Fitting an antibody Fv to a helical site on a LacI family regulator

How does an antibody grip a surface where small and oily side chains lie beside charged ones? Covering the nonpolar atoms is favorable, but any polar group buried with them gives up water and needs a new partner. The helices and loops of this site, on a LacI family DNA-binding transcriptional regulator from Microbacterium, pose that problem.

Target sequence: MMEGTSHERATLADVALFAGVSRSTASRVLTGSPNVSATACDAVQKAVEALGYVPDIAARSLAMRRDPGRSKTP

Starting Fv: VH: EVQLQQSGPELVKPGASVKVSCKASGYTSTRALMYWVKQNHGESLEWIAYIHPKYGVPFYNQKFQGKATVTLDKSSSTAFMHLNSLTSEDSAVYYCARKQSPYFFWGQGTLVTVSA VL: QAVVTQESALTTSPGETVTLTCRSSTGAILEENSVNWVQEKPDHLFSGLIGVTNKRFPGVPARFSGSLTGDKAVLTITGAQTEDEAIYFCALNYNNQLVFGGGTKLTVL

The predicted pose of the binder on its target:
Amino acid sequence: MMEGTSHERATLADVALFAGVSRSTASRVLTGSPNVSATACDAVQKAVEALGYVPDIAARSLAMRRDPGRSKTP
Amino acid sequence: EVQLQQSGPELVKPGASVKVSCKASGYTSTRALMYWVKQNHGESLEWIAYIHPKYGVPFYNQKFQGKATVTLDKSSSTAFMHLNSLTSEDSAVYYCARKQSPYFFWGQGTLVTVSA
Amino acid sequence: QAVVTQESALTTSPGETVTLTCRSSTGAILEENSVNWVQEKPDHLFSGLIGVTNKRFPGVPARFSGSLTGDKAVLTITGAQTEDEAIYFCALNYNNQLVFGGGTKLTVL
Repeated sequence: MMEGTSHERATLADVALFAGVSRSTASRVLTGSPNVSATACDAVQKAVEALGYVPDIAARSLAMRRDPGRSKTP
Repeated sequence: EVQLQQSGPELVKPGASVKVSCKASGYTSTRALMYWVKQNHGESLEWIAYIHPKYGVPFYNQKFQGKATVTLDKSSSTAFMHLNSLTSEDSAVYYCARKQSPYFFWGQGTLVTVSA
Repeated sequence: QAVVTQESALTTSPGETVTLTCRSSTGAILEENSVNWVQEKPDHLFSGLIGVTNKRFPGVPARFSGSLTGDKAVLTITGAQTEDEAIYFCALNYNNQLVFGGGTKLTVL
């Protein structure tokens, strides 16, 4: 039952703006880079949660779990 | 140019609540944040919260958690700040301000007076 | 938390160059702090002057300039005018958390 409607998906740029960091810093936090401060990590993680951000990699993994691009219903 | 129009002054009794509005018009960017700022009696400024104008998601200064609640009505481009359990310490001028780097646009201010 | 300090008051004369300063208790002010300068005129009329340390807002006269010098942020008014009499605030940005200075009241006599 569930037909997620995500017309307005938050972007990496939105996460960076809300967290008050650069886009590259937001990217480094999300990829697990050790070269980010604890305050940047915390700010980015809070922004991800607040905005419901789903990284492109996670979104592609979800799509690939669907066998040949489709789940049970069309 | 962004224009911010705030609601008029409020005179309220201790213990009451107030809701201040801030309507944005003109060119606005999705790469902006709407701030609420308190000008304490006579000079000092403190940020209260900011809200993402597209998503309506707020972030609060810890000092104002529990005191202020900010929301957004996207259809009218109007941000709101609700202040509860007012005391004389809450008497101040409150501003909305829109940060669209490198610019910072300010509303005209809303005077809130809490008097017995 | 950072405390941002400004001169409480300065007096100048028309035509003079005046420098307003902004200091942080946590150390040198850096480009990442994206210093903003805001002017307050009578009846709580706030206007942005400079953002991101040195970017003038549209319509702001060229006599206003911003910079980082040593450990501090500086607003310079080259050739002050009587309409420049106002209160000037600096604001520092720490991951969107703003810290304002106490404001400098500039008198132009």

Every structure and outcome here is computed, with a prediction rather than an experiment deciding each comparison. Binder residues are marked HC (heavy chain) or LC (light chain) and numbered sequentially along each chain; unmarked residues belong to the target. Each variant is made from the template, the best design so far.

The first variant combines HC P58D and LC N96R. HC Pro58 grazes Phe18, while LC Asn96 hydrogen-bonds to the backbone of Leu17 and Phe18 and rests on Gly20. Predicted engagement falls far below the template's. No reliable pose emerges. Arginine may fit poorly where a short amide meets the backbone, but either mutation could be responsible.

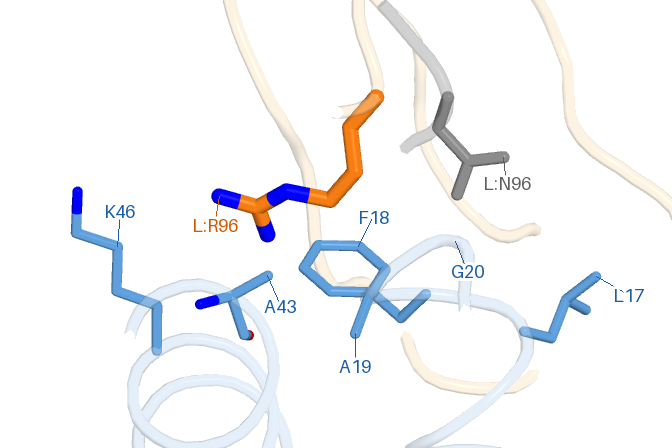
LC N96R laid onto the template's pose near Leu17, Phe18 and Gly20, with the old side chain gray, the new one orange and the target blue. Dashes in these pictures mark polar contacts in a single prediction; some don't hold up in repeat predictions, and the text doesn't count them.

Next come HC L33I and LC N95D. HC Leu33 packs against Leu17, and LC Asn95 hydrogen-bonds to the Gly20 backbone. Modelled binding is much weaker than the template's, and the complex cannot be placed with confidence. Burying a carboxylate could be costly, as could isoleucine's branch near the main chain.

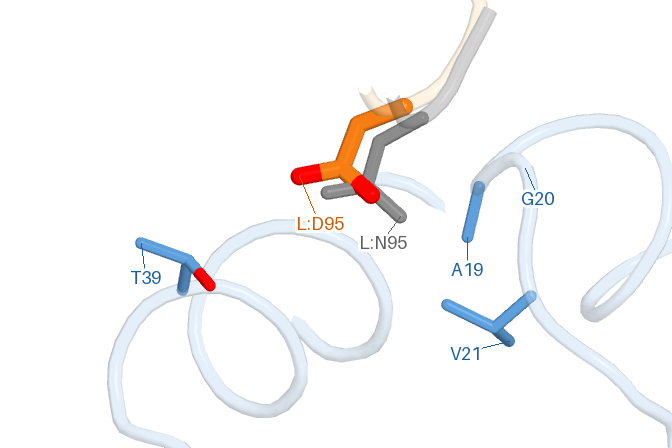
LC N95D laid onto the template's pose near Gly20, Val21 and Thr39.

HC Y50W replaces a tyrosine that packs on Phe18 and hydrogen-bonds to its backbone. The template is predicted to remain by far the better binder. The variant has no dependable pose, plausibly because tryptophan is bulkier and lacks the hydroxyl.

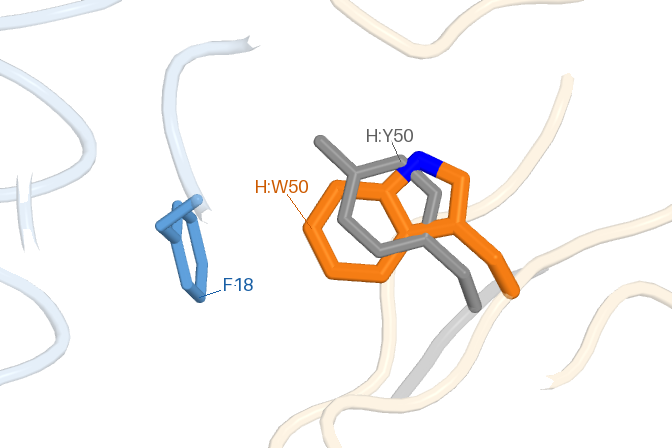
HC Y50W beside Phe18.

HC T30D alters a threonine that only brushes Leu17. The mutation seems to do little to predicted binding, and the template stays. Aspartate is just as peripheral, so its charge probably remains in water.

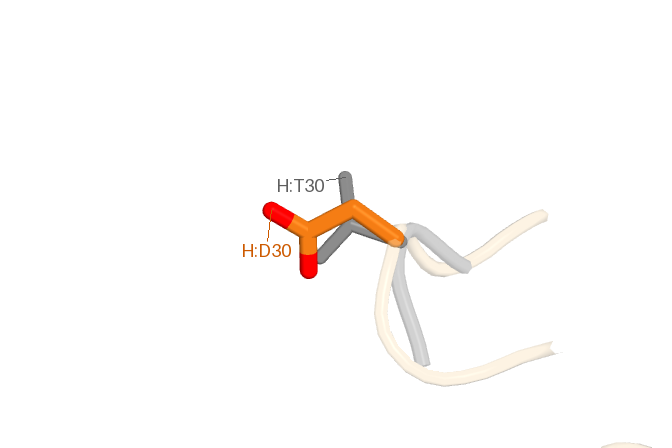
HC T30D, with no target residue close enough to draw.

HC K99R exchanges a lysine that has no steady target contact. Computed engagement improves, and this variant becomes the template. Arginine makes no steady contact either, but HC Leu33 gains Phe18, and LC Asn95 trades its Gly20 bond for one to Thr39 and packs on Val21. HC Lys54 loses Glu8, and LC Asn96 its Leu17 bond. The benefit appears indirect, perhaps through loop positioning.

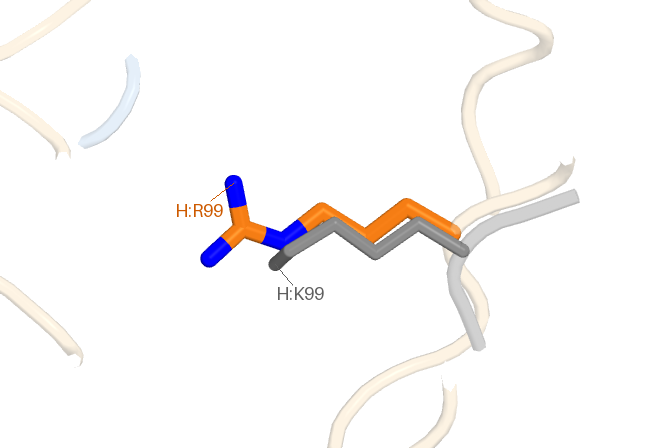
HC K99R, with no target residue near enough to show.

HC A32V is paired with HC V57T. HC Ala32 skims Leu17, whereas HC Val57 sits against Phe18, Ala50 and Leu51. Predicted binding is far weaker than the template's, with no trustworthy pose. Threonine would bring a hydroxyl into an oily patch, although crowding by the new valine is also possible.

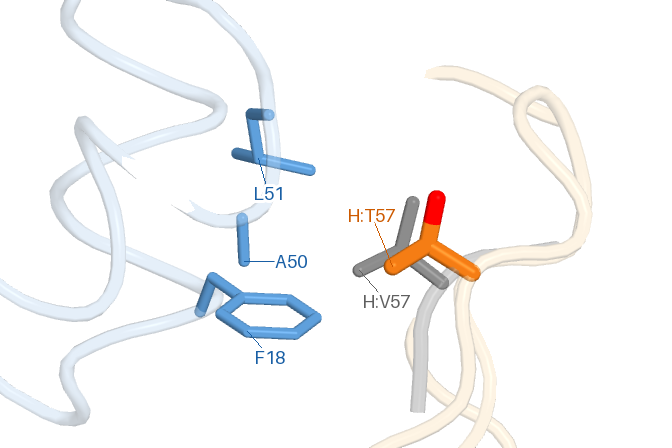
HC V57T beside Phe18, Ala50 and Leu51.

LC N95T replaces the asparagine that now touches Val21 and Ala40 and bonds to Thr39. The variant is expected to roughly match the template, which is retained. Threonine packs on Ala43, while LC Asn96 shifts from Ala19 to bond with the Leu17 and Phe18 backbone. The Thr39 bond thus looks replaceable.

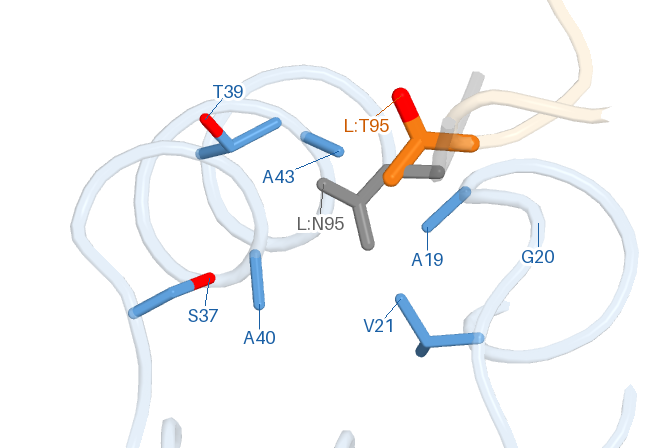
LC N95T near Val21, Thr39, Ala40 and Ala43.

HC P102K changes a proline with no lasting target contact. The mutation hurts predicted binding badly and is dropped. Lysine also finds no steady partner, HC Leu33 loses Phe18, and the LC contacts rearrange. These shifts hardly explain so large a loss; proline may be holding its loop in shape.

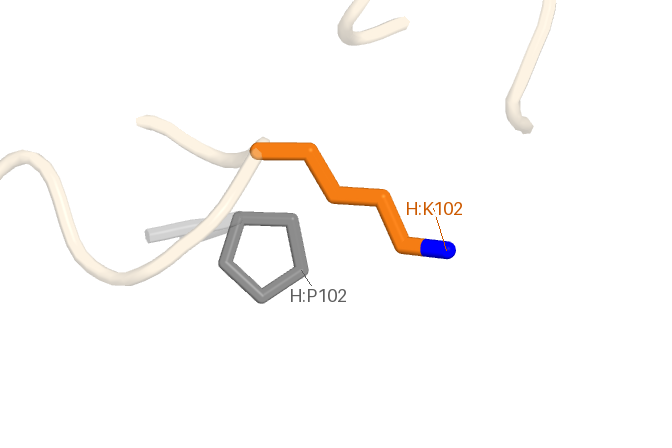
HC P102K, with no target residue within drawing range.

HC H52Y replaces a histidine that packs on Phe18. Modelled engagement improves, giving a new template. Tyrosine packs against Asp14, Leu17 and Phe18 and hydrogen-bonds to Asp14, which also gains a salt bridge from HC Lys54. The longer side chain seems to suit this boundary, offering a ring to the oily residues and a hydroxyl to the acid.

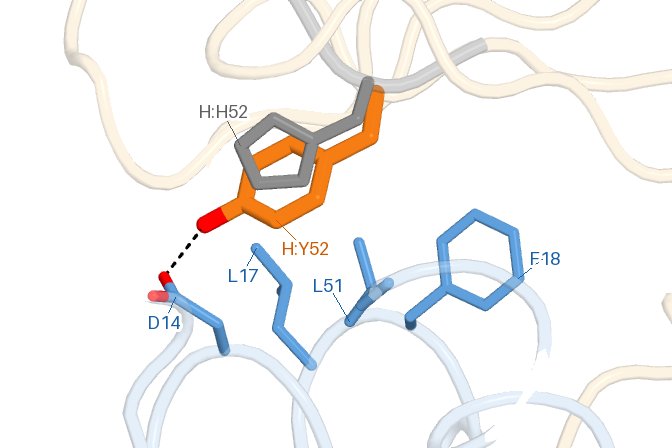
HC H52Y beside Asp14, Leu17 and Phe18.

HC P58R revisits the proline at the edge of Phe18. Predicted binding is weaker than the template's. Arginine scarcely reaches Phe18, while HC Lys54 loses its Asp14 salt bridge and HC Phe59 loses contact with Lys46. Proline probably helps to position these neighbors.

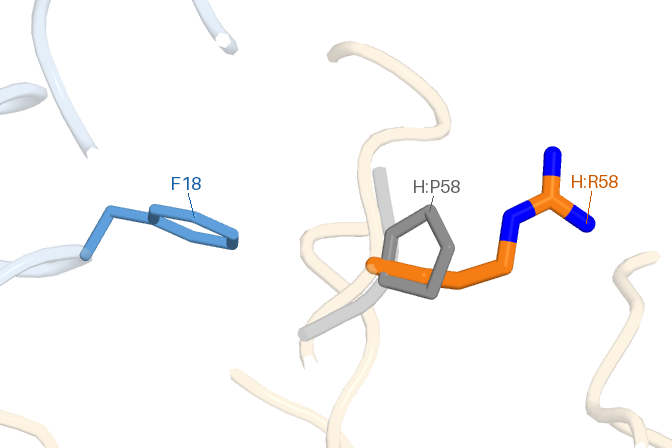
HC P58R near Phe18.

HC Y52I and HC Y55L replace two tyrosines. HC Tyr52 spans Asp14, Leu17 and Phe18; HC Tyr55 packs on Ala10, Asp14 and Leu51 and bonds to Asp14 and the Arg9 backbone. The template is expected to remain the better binder. Isoleucine keeps only Phe18, while leucine preserves the packing and adds Glu8 but loses the hydrogen bonds. Shorter reach at HC 52 is a likely cost, though the mutations are not separated.

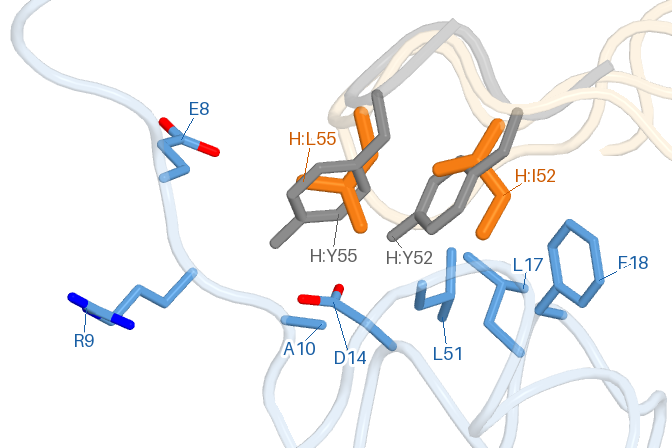
HC Y52I and HC Y55L near Ala10, Asp14, Leu17, Phe18 and Leu51.

HC A32S and HC V57I change the alanine bordering Leu17 and the valine against Phe18, Ala50 and Leu51. Together they leave predicted binding about level, and neither is kept. Both new residues retain the old contacts, suggesting that the oily patch tolerates a slightly larger hydrocarbon.

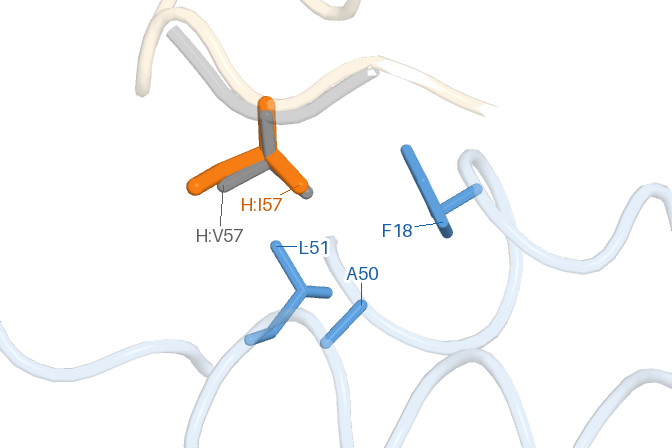
HC V57I against Phe18, Ala50 and Leu51.

HC Y55N removes the ring that covers Ala10, Asp14 and Leu51, along with the hydroxyl. Computed engagement is reduced relative to the template. Asparagine just brushes Leu51, and HC Leu33 loses Leu17. A small polar side chain apparently cannot cover this surface.

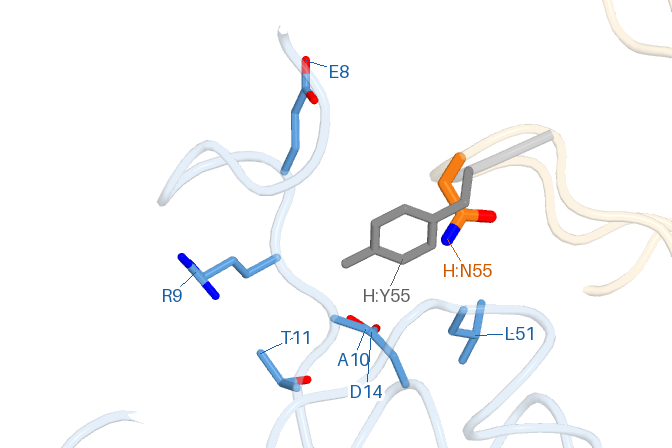
HC Y55N near Ala10, Asp14 and Leu51.

HC Y55F and LC N95L replace the tyrosine bonded to Arg9 and Asp14 and the asparagine bonded to Thr39. Predicted binding is stronger, and the pair enters the template. Phenylalanine packs across Glu8, Arg9, Ala10, Asp14 and Leu51, leucine rests on Thr39 and Ala40, and LC Asn96 regains its bonds to the Leu17 and Phe18 backbone. Nonpolar coverage may outweigh the lost hydrogen bonds, but neither mutation can be credited alone.

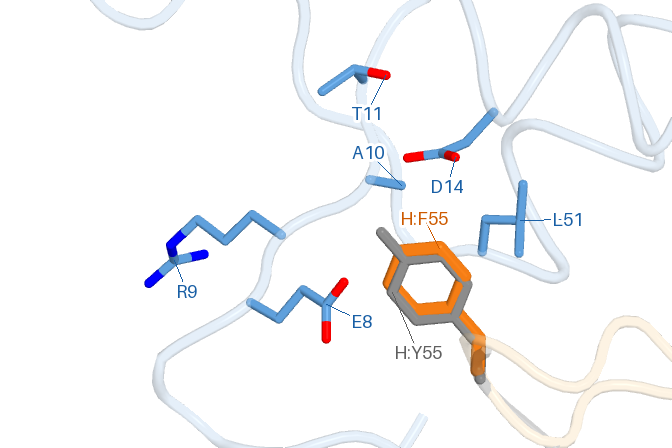
HC Y55F beside Glu8, Arg9, Ala10, Asp14 and Leu51.

HC K54L is combined with LC N96F. HC Lys54 now forms salt bridges with Glu8 and Asp14, and LC Asn96 bonds to the Leu17 and Phe18 backbone. The template is predicted to stay ahead. Leucine makes no steady contact, while phenylalanine packs on Phe18, Ala19, Ala43 and Lys46. The new packing apparently fails to repay the polar interactions lost across both positions.

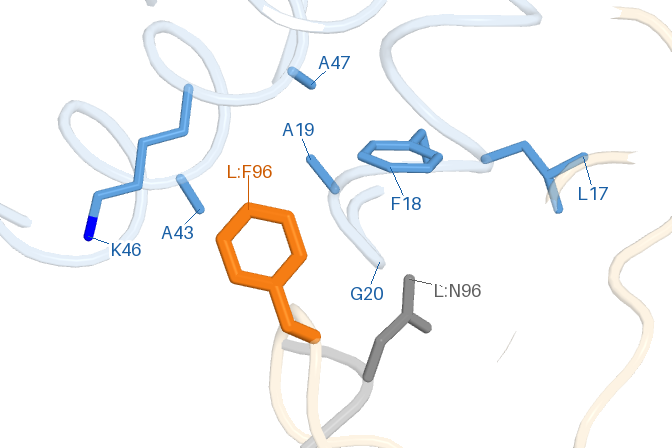
LC N96F near Phe18, Ala19, Ala43 and Lys46.

The best design carries HC H52Y, Y55F and K99R with LC N95L. It has a confidently modelled interface and is predicted to bind far better than the starting Fv.

Final Fv: VH: EVQLQQSGPELVKPGASVKVSCKASGYTSTRALMYWVKQNHGESLEWIAYIYPKFGVPFYNQKFQGKATVTLDKSSSTAFMHLNSLTSEDSAVYYCARRQSPYFFWGQGTLVTVSA VL: QAVVTQESALTTSPGETVTLTCRSSTGAILEENSVNWVQEKPDHLFSGLIGVTNKRFPGVPARFSGSLTGDKAVLTITGAQTEDEAIYFCALNYLNQLVFGGGTKLTVL

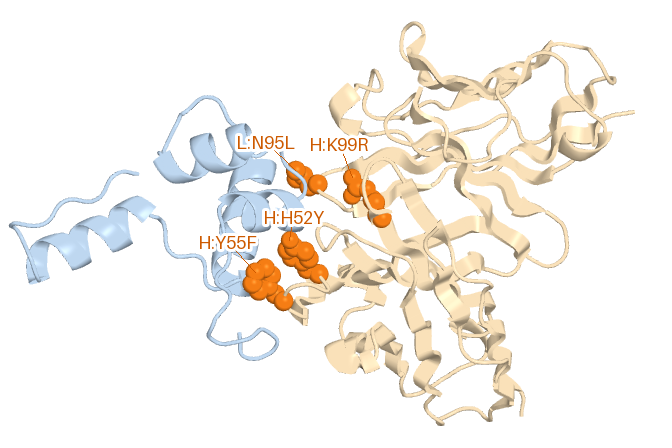
The final complex, with the target pale blue, the binder pale orange and the mutated side chains as orange spheres.

The predictions favor surrounding Phe18 with HC Tyr50, Tyr52 and Phe59, plus valine or isoleucine at HC 57. They favor a large nonpolar ring at HC 55, over Ala10 and Leu51, and accommodate leucine at LC 95, against Thr39 and Ala40. Polar groups belong where they have partners: the HC Tyr52 hydroxyl at Asp14, HC Lys54 at Glu8 and Asp14, and HC Tyr50 and LC Asn96 at the backbone around Phe18. Residues with little direct contact also count, with arginine preferred at HC 99 and proline at HC 58 and 102. The changes to avoid are tryptophan at HC 50, asparagine at HC 55 and, on the weaker evidence of paired mutations, threonine at HC 57, aspartate at LC 95 and bulky replacements for LC Asn96.